# Reading a Nanobody Interface, Change by Change

The target is a Band 7 domain-containing protein from Dinophyceae, possibly one domain of the full protein. The binder is a nanobody of 120 residues. Both are numbered sequentially along the chains shown.

Target sequence: MASRYQRIVAWLQVTNNQKNLARFGGGMSFCVLTMMSMKRVTPGHVGLIEDWQGTLRPYIYDDSQLVLAIPFWHRLINMRLIPVKKRYIKEFKTKDGRDVEVRLVCRLQPKVHWIPEIYYKFGKDYGRGFLEKEASVDISEVVKTRTFAELISGTEDDVDAIAEEINQRIADACQFHKIKIAKDETSIVFLDPDDDDE

Starting binder sequence: EVQLVESGGGLVQAGGSLRLSCAASGFTISNKLLYWYRQAPGKEREWVAAISSENLILYADSVKGRFTISRDNSKNTVYLQMNSLKPEDTAVYYCNVDDEESNDPLFGYWGQGTQVTVSS

The structures and the verdicts on binding below all come from computed predictions; nothing here was measured.

The target site mixes strands, loops and helix ends. It offers nonpolar side chains (Ile60, Leu81, Ile82, Ile181), an acidic pair (Asp62, Asp63) and basic residues (Arg107, Lys111, Lys180). In the starting model, CDR2 of the binder lies along the acidic loop and its nonpolar neighbours, while CDR3 runs beside the strand around Ile181. Binder Asp98 forms a salt bridge with target Lys180. Each variant below is compared with the current lead, at first the starting binder.

## 1. Glu101Asp/Leu106Asn

With Glu101Asp/Leu106Asn installed, the binder is predicted to prove a superior binder. Both changes sit in CDR3. Glu101 hardly meets target Lys111, whereas Asp101 makes a backbone hydrogen bond to it. Leu106 packs against Ala182 and Glu185; Asn106 instead hydrogen-bonds to Arg107 and Glu185. A polar side chain plausibly suits those charged neighbours better, though the two changes are not separated. Both carry forward.

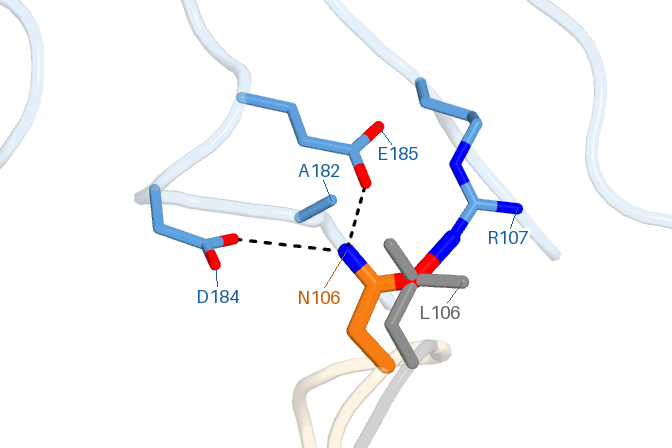
Leu106Asn near target Arg107, Ala182, Asp184 and Glu185, with the old side chain gray, the new one orange and target residues blue. These views use one predicted model apiece and draw its polar contacts as dashes; a bond that most other predictions lack is treated as absent in the text.

## 2. Asp101Glu/Ser102Lys

Asp101Glu/Ser102Lys leaves the binder a far weaker binder, according to the prediction. In the lead, CDR3 residue Asp101 makes a backbone hydrogen bond to target Lys111, and Ser102 hydrogen-bonds to Lys180. The variant's pose is too uncertain to show what replaces them. Lys102 would bring positive charge towards a basic patch, which may contribute. The lead keeps Asp101 and Ser102.

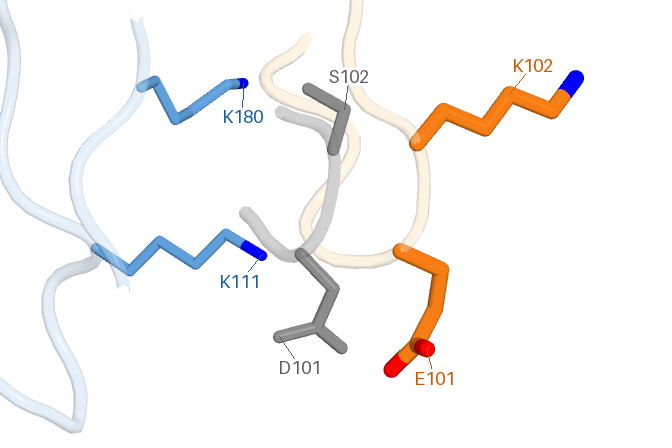
Asp101Glu and Ser102Lys, with target Lys111 and Lys180.

## 3. Asn103Tyr/Pro105Leu

When you put Asn103Tyr/Pro105Leu into the binder, predicted affinity for the target holds. In CDR3, Asn103 hydrogen-bonds to target Lys111 and packs on Gln175. Tyr103 loses that bond but packs on Lys111, Gln175 and Lys178, keeping the backbone pairing with Ile181. Leu105 packs more widely than Pro105, reaching Pro83, Arg107 and Leu108, and adds its own backbone pairing with Ile181. Meanwhile, Asn106 loses its bonds to Arg107 and Glu185. Extra packing may offset lost hydrogen bonds. The lead is unchanged.

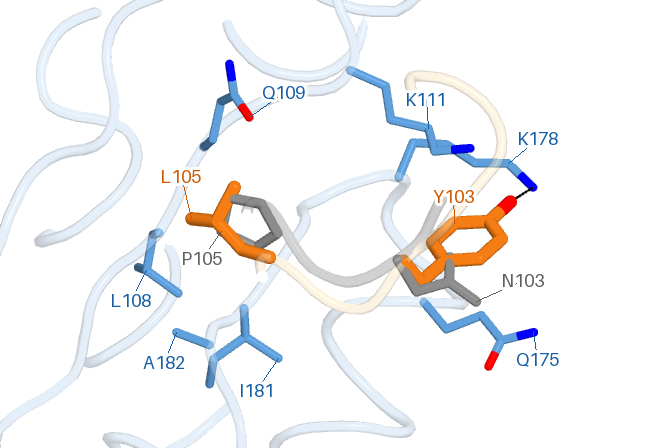
Asn103Tyr and Pro105Leu beside target residues including Lys111, Gln175, Lys178 and Ile181.

## 4. Ser52Thr/Pro105Val

As a variant of the current lead, Ser52Thr/Pro105Val is predicted to be a stronger binder of the target. Ser52, in CDR2, has no steady target contact; Thr52 lightly meets Leu81 and Val112. In CDR3, Val105 keeps Pro105's packing on Lys180, Ile181 and Ala182, trades Gln109 for Pro83, and gains a backbone hydrogen bond with Ile181. Valine's nonpolar side chain probably suits this surface, but the pair leaves the credit shared. Both changes join the lead.

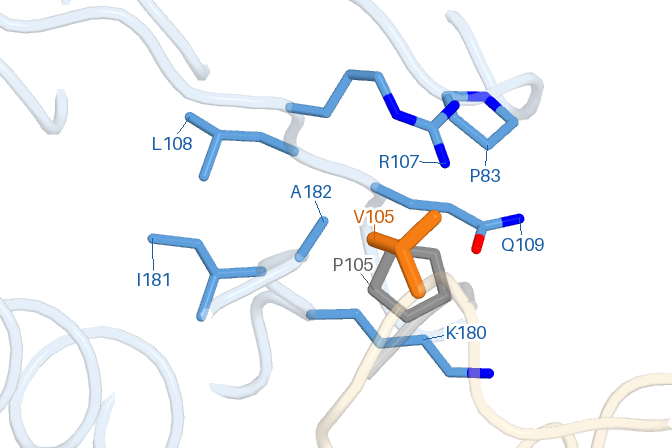
Pro105Val among target residues including Pro83, Lys180, Ile181 and Ala182.

## 5. Leu58Asn/Val105Ala

As long as Leu58Asn/Val105Ala is included, the binder is predicted to underperform the current lead by a wide margin. Leu58, in CDR2, packs on target Gly44, His45, Val46 and Leu81; Val105, in CDR3, packs on Pro83, Lys180, Ile181 and Ala182. The new pose is unreliable, so replacement contacts cannot be read. Together the changes reduce nonpolar surface, a possible reason for the drop. Leu58 and Val105 stay.

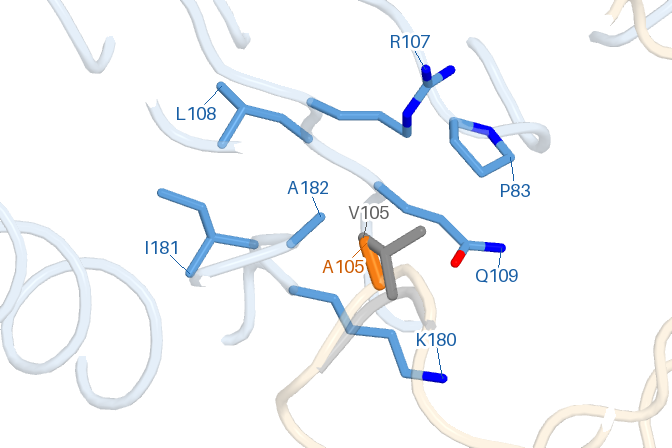
Val105Ala near target residues including Pro83, Lys180, Ile181 and Ala182.

## 6. Leu56Val/Asp98Glu

With Leu56Val/Asp98Glu installed, the binder is predicted to prove an inferior binder. In CDR2, Leu56 packs on target Ile60 and Asp62, but the smaller Val56 reaches only Asp62. In CDR3, Glu98 preserves Asp98's salt bridge with Lys180. Elsewhere, Leu58 loses packing on Val46 and Val105 loses its backbone bond with Ile181. Reduced nonpolar contact may matter, but neither change is isolated. The lead stands.

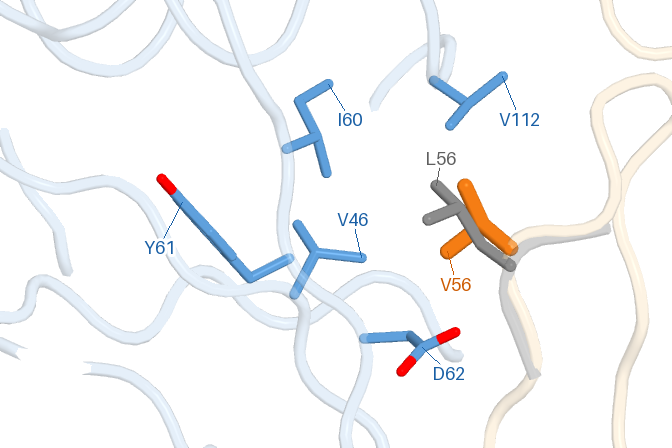
Leu56Val near target Val46, Ile60, Tyr61, Asp62 and Val112.

## 7. Leu56Ala/Tyr59Phe

Leu56Ala/Tyr59Phe leaves the binder a much weaker binder in the computed comparison. Both positions are in CDR2. Ala56 gives up Leu56's packing on target Ile60 and keeps only a slight touch on Asp62. Phe59 retains the backbone hydrogen bond that Tyr59 makes to Asp63. The lost side-chain bulk at 56 is a plausible contributor, though the pair cannot prove it. Neither change is kept.

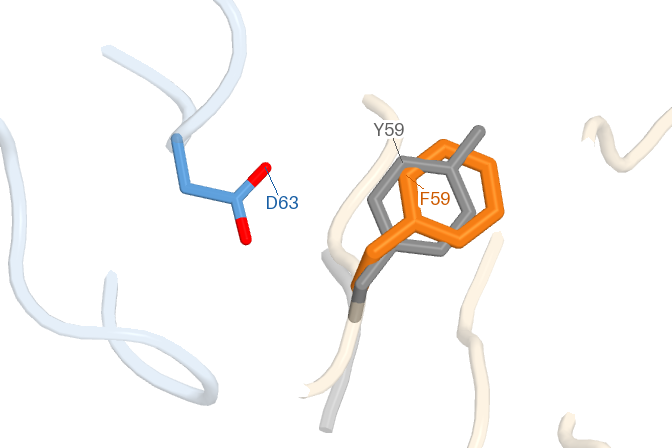
Tyr59Phe beside target Asp63.

## 8. Leu56Arg/Ser102Tyr

When you put Leu56Arg/Ser102Tyr into the binder, predicted affinity for the target falls steeply. The lead has Leu56 in CDR2 packing on target Ile60 and Asp62, and Ser102 in CDR3 hydrogen-bonding to Lys180. No dependable pose shows where Arg56 or Tyr102 goes. Arginine could in principle attract Asp62, but it replaces a nonpolar side chain beside Ile60, which may be costly. The lead keeps Leu56 and Ser102.

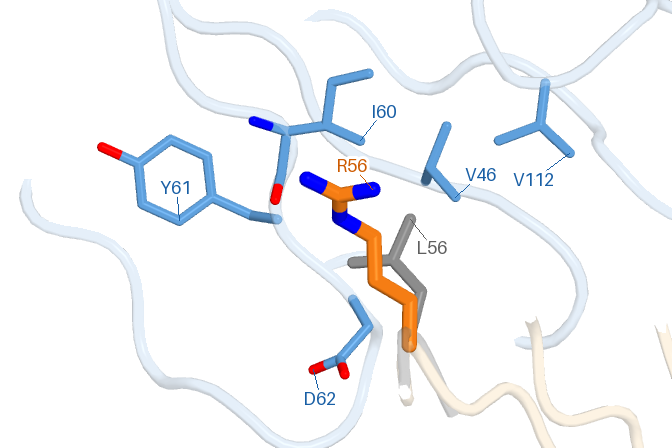
Leu56Arg laid onto the earlier design's pose, with target Val46, Ile60, Tyr61, Asp62 and Val112.

## 9. Ala50Gly/Thr52Ile

As a variant of the current lead, Ala50Gly/Thr52Ile is predicted to be a much weaker binder of the target. In CDR2, Ala50 only grazes target Ile82, and Thr52 makes light contact with Leu81 and Val112. The variant lacks a trustworthy pose, and such small starting contacts do not explain so large a drop. Both changes are dropped.

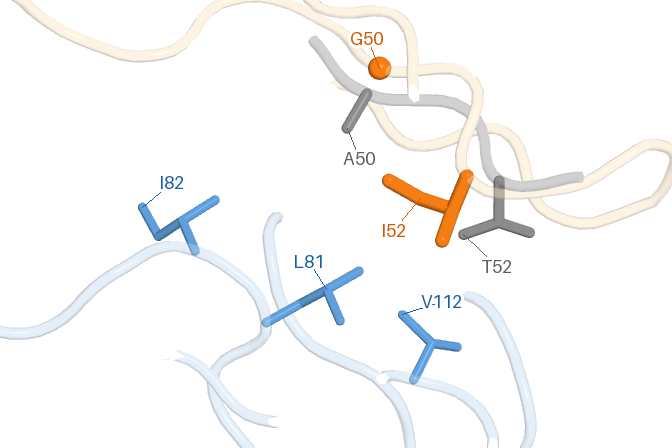
Ala50Gly and Thr52Ile, with target Leu81, Ile82 and Val112.

## 10. Leu58Ser/Asn106Ser

As long as Leu58Ser/Asn106Ser is included, the binder is predicted to track the current lead closely. Ser58, in CDR2, exchanges Leu58's packing on target Gly44, His45, Val46 and Leu81 for a side-chain hydrogen bond to the backbone of Gly44. Ser106, in CDR3, loses Asn106's bonds to Arg107 and Glu185, lightly touching Ala182. Thr52 now packs on Leu81. The new polar bond may partly repay the lost packing. The lead remains as it was.

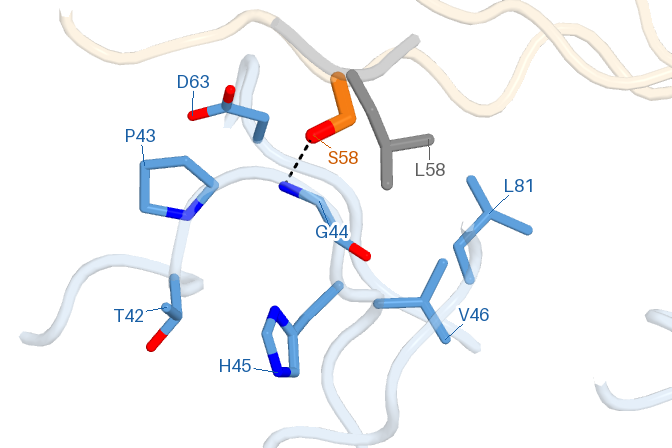
Leu58Ser near target residues including Gly44, His45, Val46 and Leu81.

## 11. Glu54Asp

With Glu54Asp installed, the binder is predicted to prove a superior binder. This is a single change, in CDR2. Glu54 hydrogen-bonds to target His113; the shorter Asp54 barely reaches it. Glu100, in CDR3, now hydrogen-bonds to His113 instead. The shorter side chain may leave room for that exchange. Asp54 enters the lead.

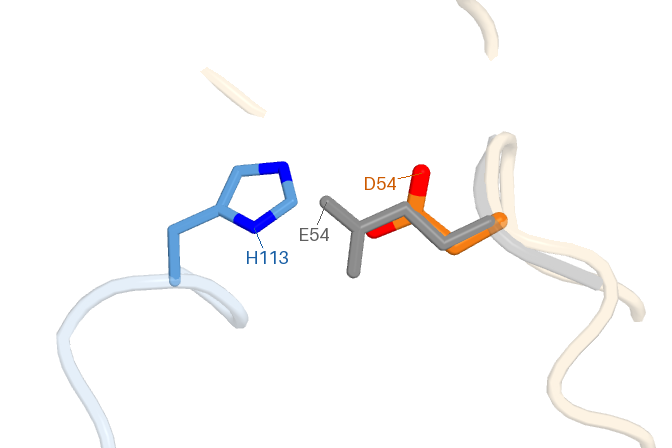
Glu54Asp beside target His113.

## 12. Leu58Phe/Asp104Tyr

Leu58Phe/Asp104Tyr leaves the binder a far weaker binder, by prediction. Phe58, in CDR2, keeps packing on target Gly44, His45 and Leu81, adds Val46, Asp62 and Asp63, and loses Ile82. Tyr104, in CDR3, packs on Ile181 and Lys183. Yet Glu100 loses its contacts with Val112 and His113, and Val105 loses Pro83. The added bulk may disturb these neighbours, so more contact at the changed positions is not enough. The lead is retained.

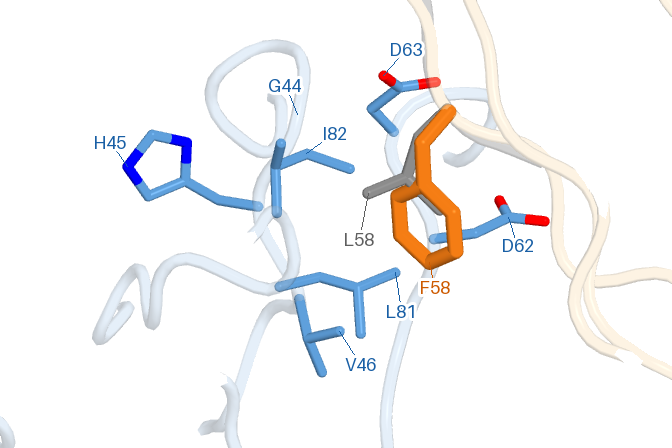
Leu58Phe among target residues including Gly44, His45, Asp62, Asp63 and Leu81.

## 13. Ile57His/Tyr59Gly

When you put Ile57His/Tyr59Gly into the binder, predicted affinity for the target rises. In CDR2, His57 keeps Ile57's backbone hydrogen bond to target Asp62 and gains backbone pairing with Asp63. Gly59 preserves Tyr59's backbone bond to Asp63, while Leu58 adds packing there. Because position 59 works through its backbone, losing the side chain may cost little. Both changes are carried forward, their separate effects unknown.

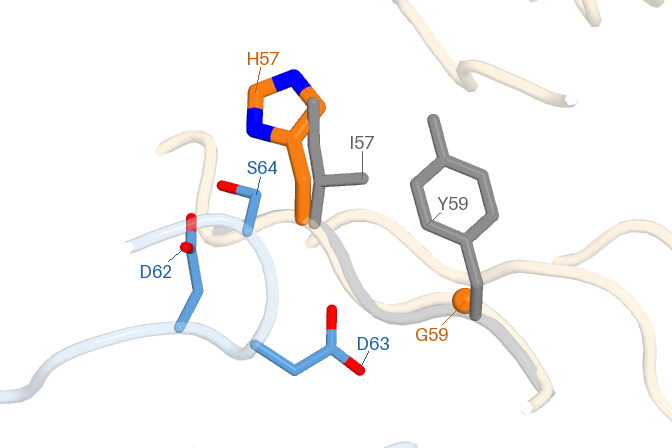
Ile57His and Tyr59Gly near target Asp62, Asp63 and Ser64.

## 14. Val105Glu

As a variant of the current lead, Val105Glu is predicted to be a weaker binder of the target. In CDR3, Val105 packs on target Pro83, Leu108, Lys180, Ile181 and Ala182 and pairs with Ile181 through its backbone. Glu105 keeps only light contact with Ala171 and Ile181, and Asn103 also loses its backbone pairing with Ile181. A charged side chain likely suits this largely nonpolar surface poorly. Val105 stays.

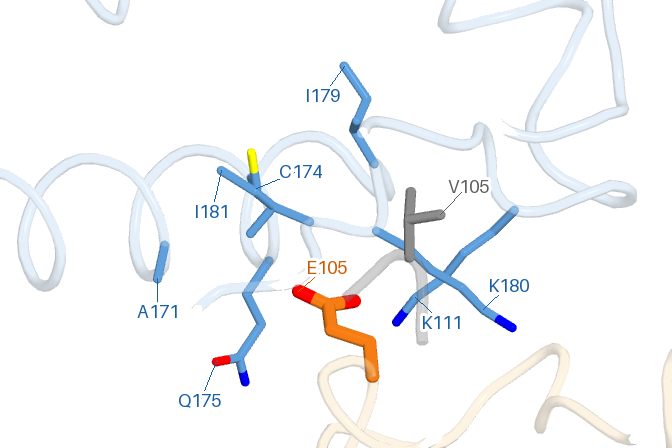
Val105Glu with the old binder laid onto the new pose, near target residues including Lys111, Ala171, Lys180 and Ile181.

## 15. Gly59Lys

As long as Gly59Lys is included, the binder is predicted to track the current lead closely. Lys59, in CDR2, keeps the backbone bond to target Asp63, adds a salt bridge with it, and pairs with Gly44 through its backbone. But framework Lys64 loses its own salt bridge with Asp63 and its hydrogen bond to that residue's backbone. One lysine may simply replace the other's role. Gly59 remains in the lead.

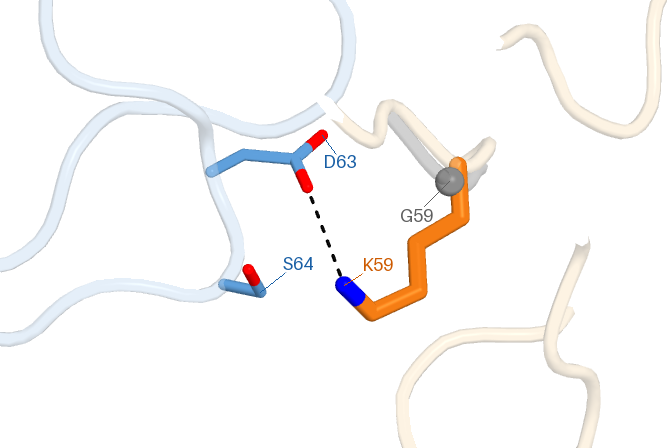
Gly59Lys beside target Asp63 and Ser64.

## 16. Leu58Tyr/Asn103Ser

With Leu58Tyr/Asn103Ser installed, the binder is predicted to prove a far inferior binder. Leu58, in CDR2, packs on target Gly44, His45, Asp63 and Leu81. Asn103, in CDR3, bonds to Lys111, packs on Gln175 and pairs with Ile181. The variant's pose is not dependable enough to show their replacements. Tyrosine's larger aromatic ring may fit poorly at 58, but Asn103Ser could also contribute. Neither change is adopted.

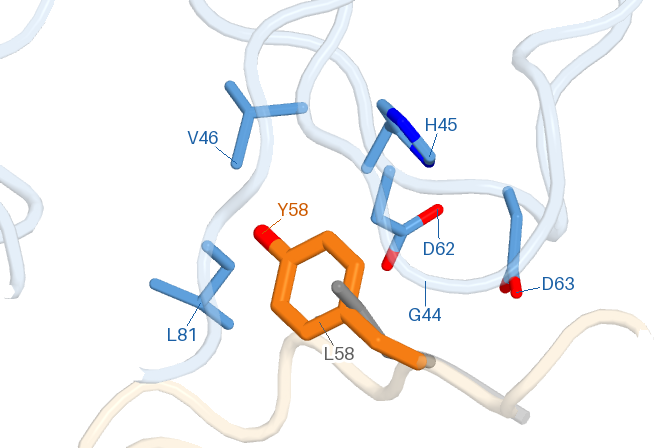
Leu58Tyr near target residues including Gly44, His45, Asp63 and Leu81.

## The final design

The overall best is the lead from variant 13, predicted to bind far better than the starting binder. It combines Ser52Thr, Glu54Asp, Ile57His, Tyr59Gly, Glu101Asp, Pro105Val and Leu106Asn.

Final binder sequence: EVQLVESGGGLVQAGGSLRLSCAASGFTISNKLLYWYRQAPGKEREWVAAITSDNLHLGADSVKGRFTISRDNSKNTVYLQMNSLKPEDTAVYYCNVDDEDSNDVNFGYWGQGTQVTVSS

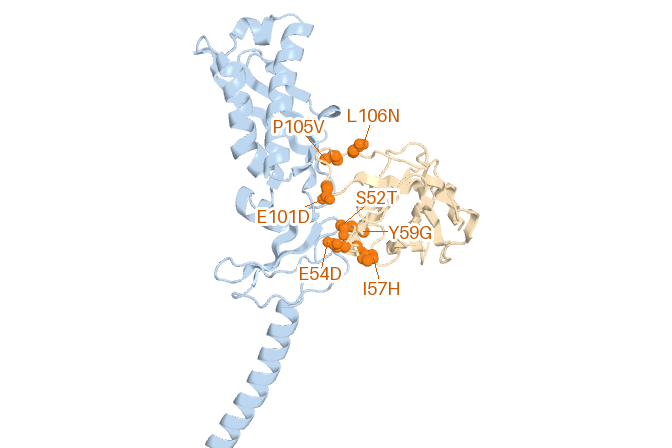
The whole final complex, with the target pale blue, the binder pale orange, and side chains that differ from the start shown as orange spheres.

## What this target wants from a binder

The predictions favor a nonpolar CDR3 side chain at 105, packed around target Ile181: valine beats glutamate in a direct comparison, while alanine's poor showing is tied to another change. At 56, leucine covers Ile60 and Asp62; valine, alanine and arginine all appear in weaker variants, though always with a partner.

Position 58 favors leucine but is not simple. Serine holds level alongside Asn106Ser, while asparagine, phenylalanine and tyrosine occur in much weaker pairs. Be wary of aromatic bulk there. At 54, the shorter acid is preferred. Position 59 needs its backbone bond to Asp63 more than a particular side chain: glycine and lysine perform alike.

Keep an acid at 98 facing Lys180, and Lys64 facing Asp63. Asp101 and Asn103 add bonds to Lys111, but Tyr103 is tolerated alongside Leu105. Polar Asn106 suits Arg107 and Glu185, without being clearly essential. Avoid Lys102 near the basic patch as a cautious inference. Above all, judge a change by the contacts it disturbs as well as those it adds.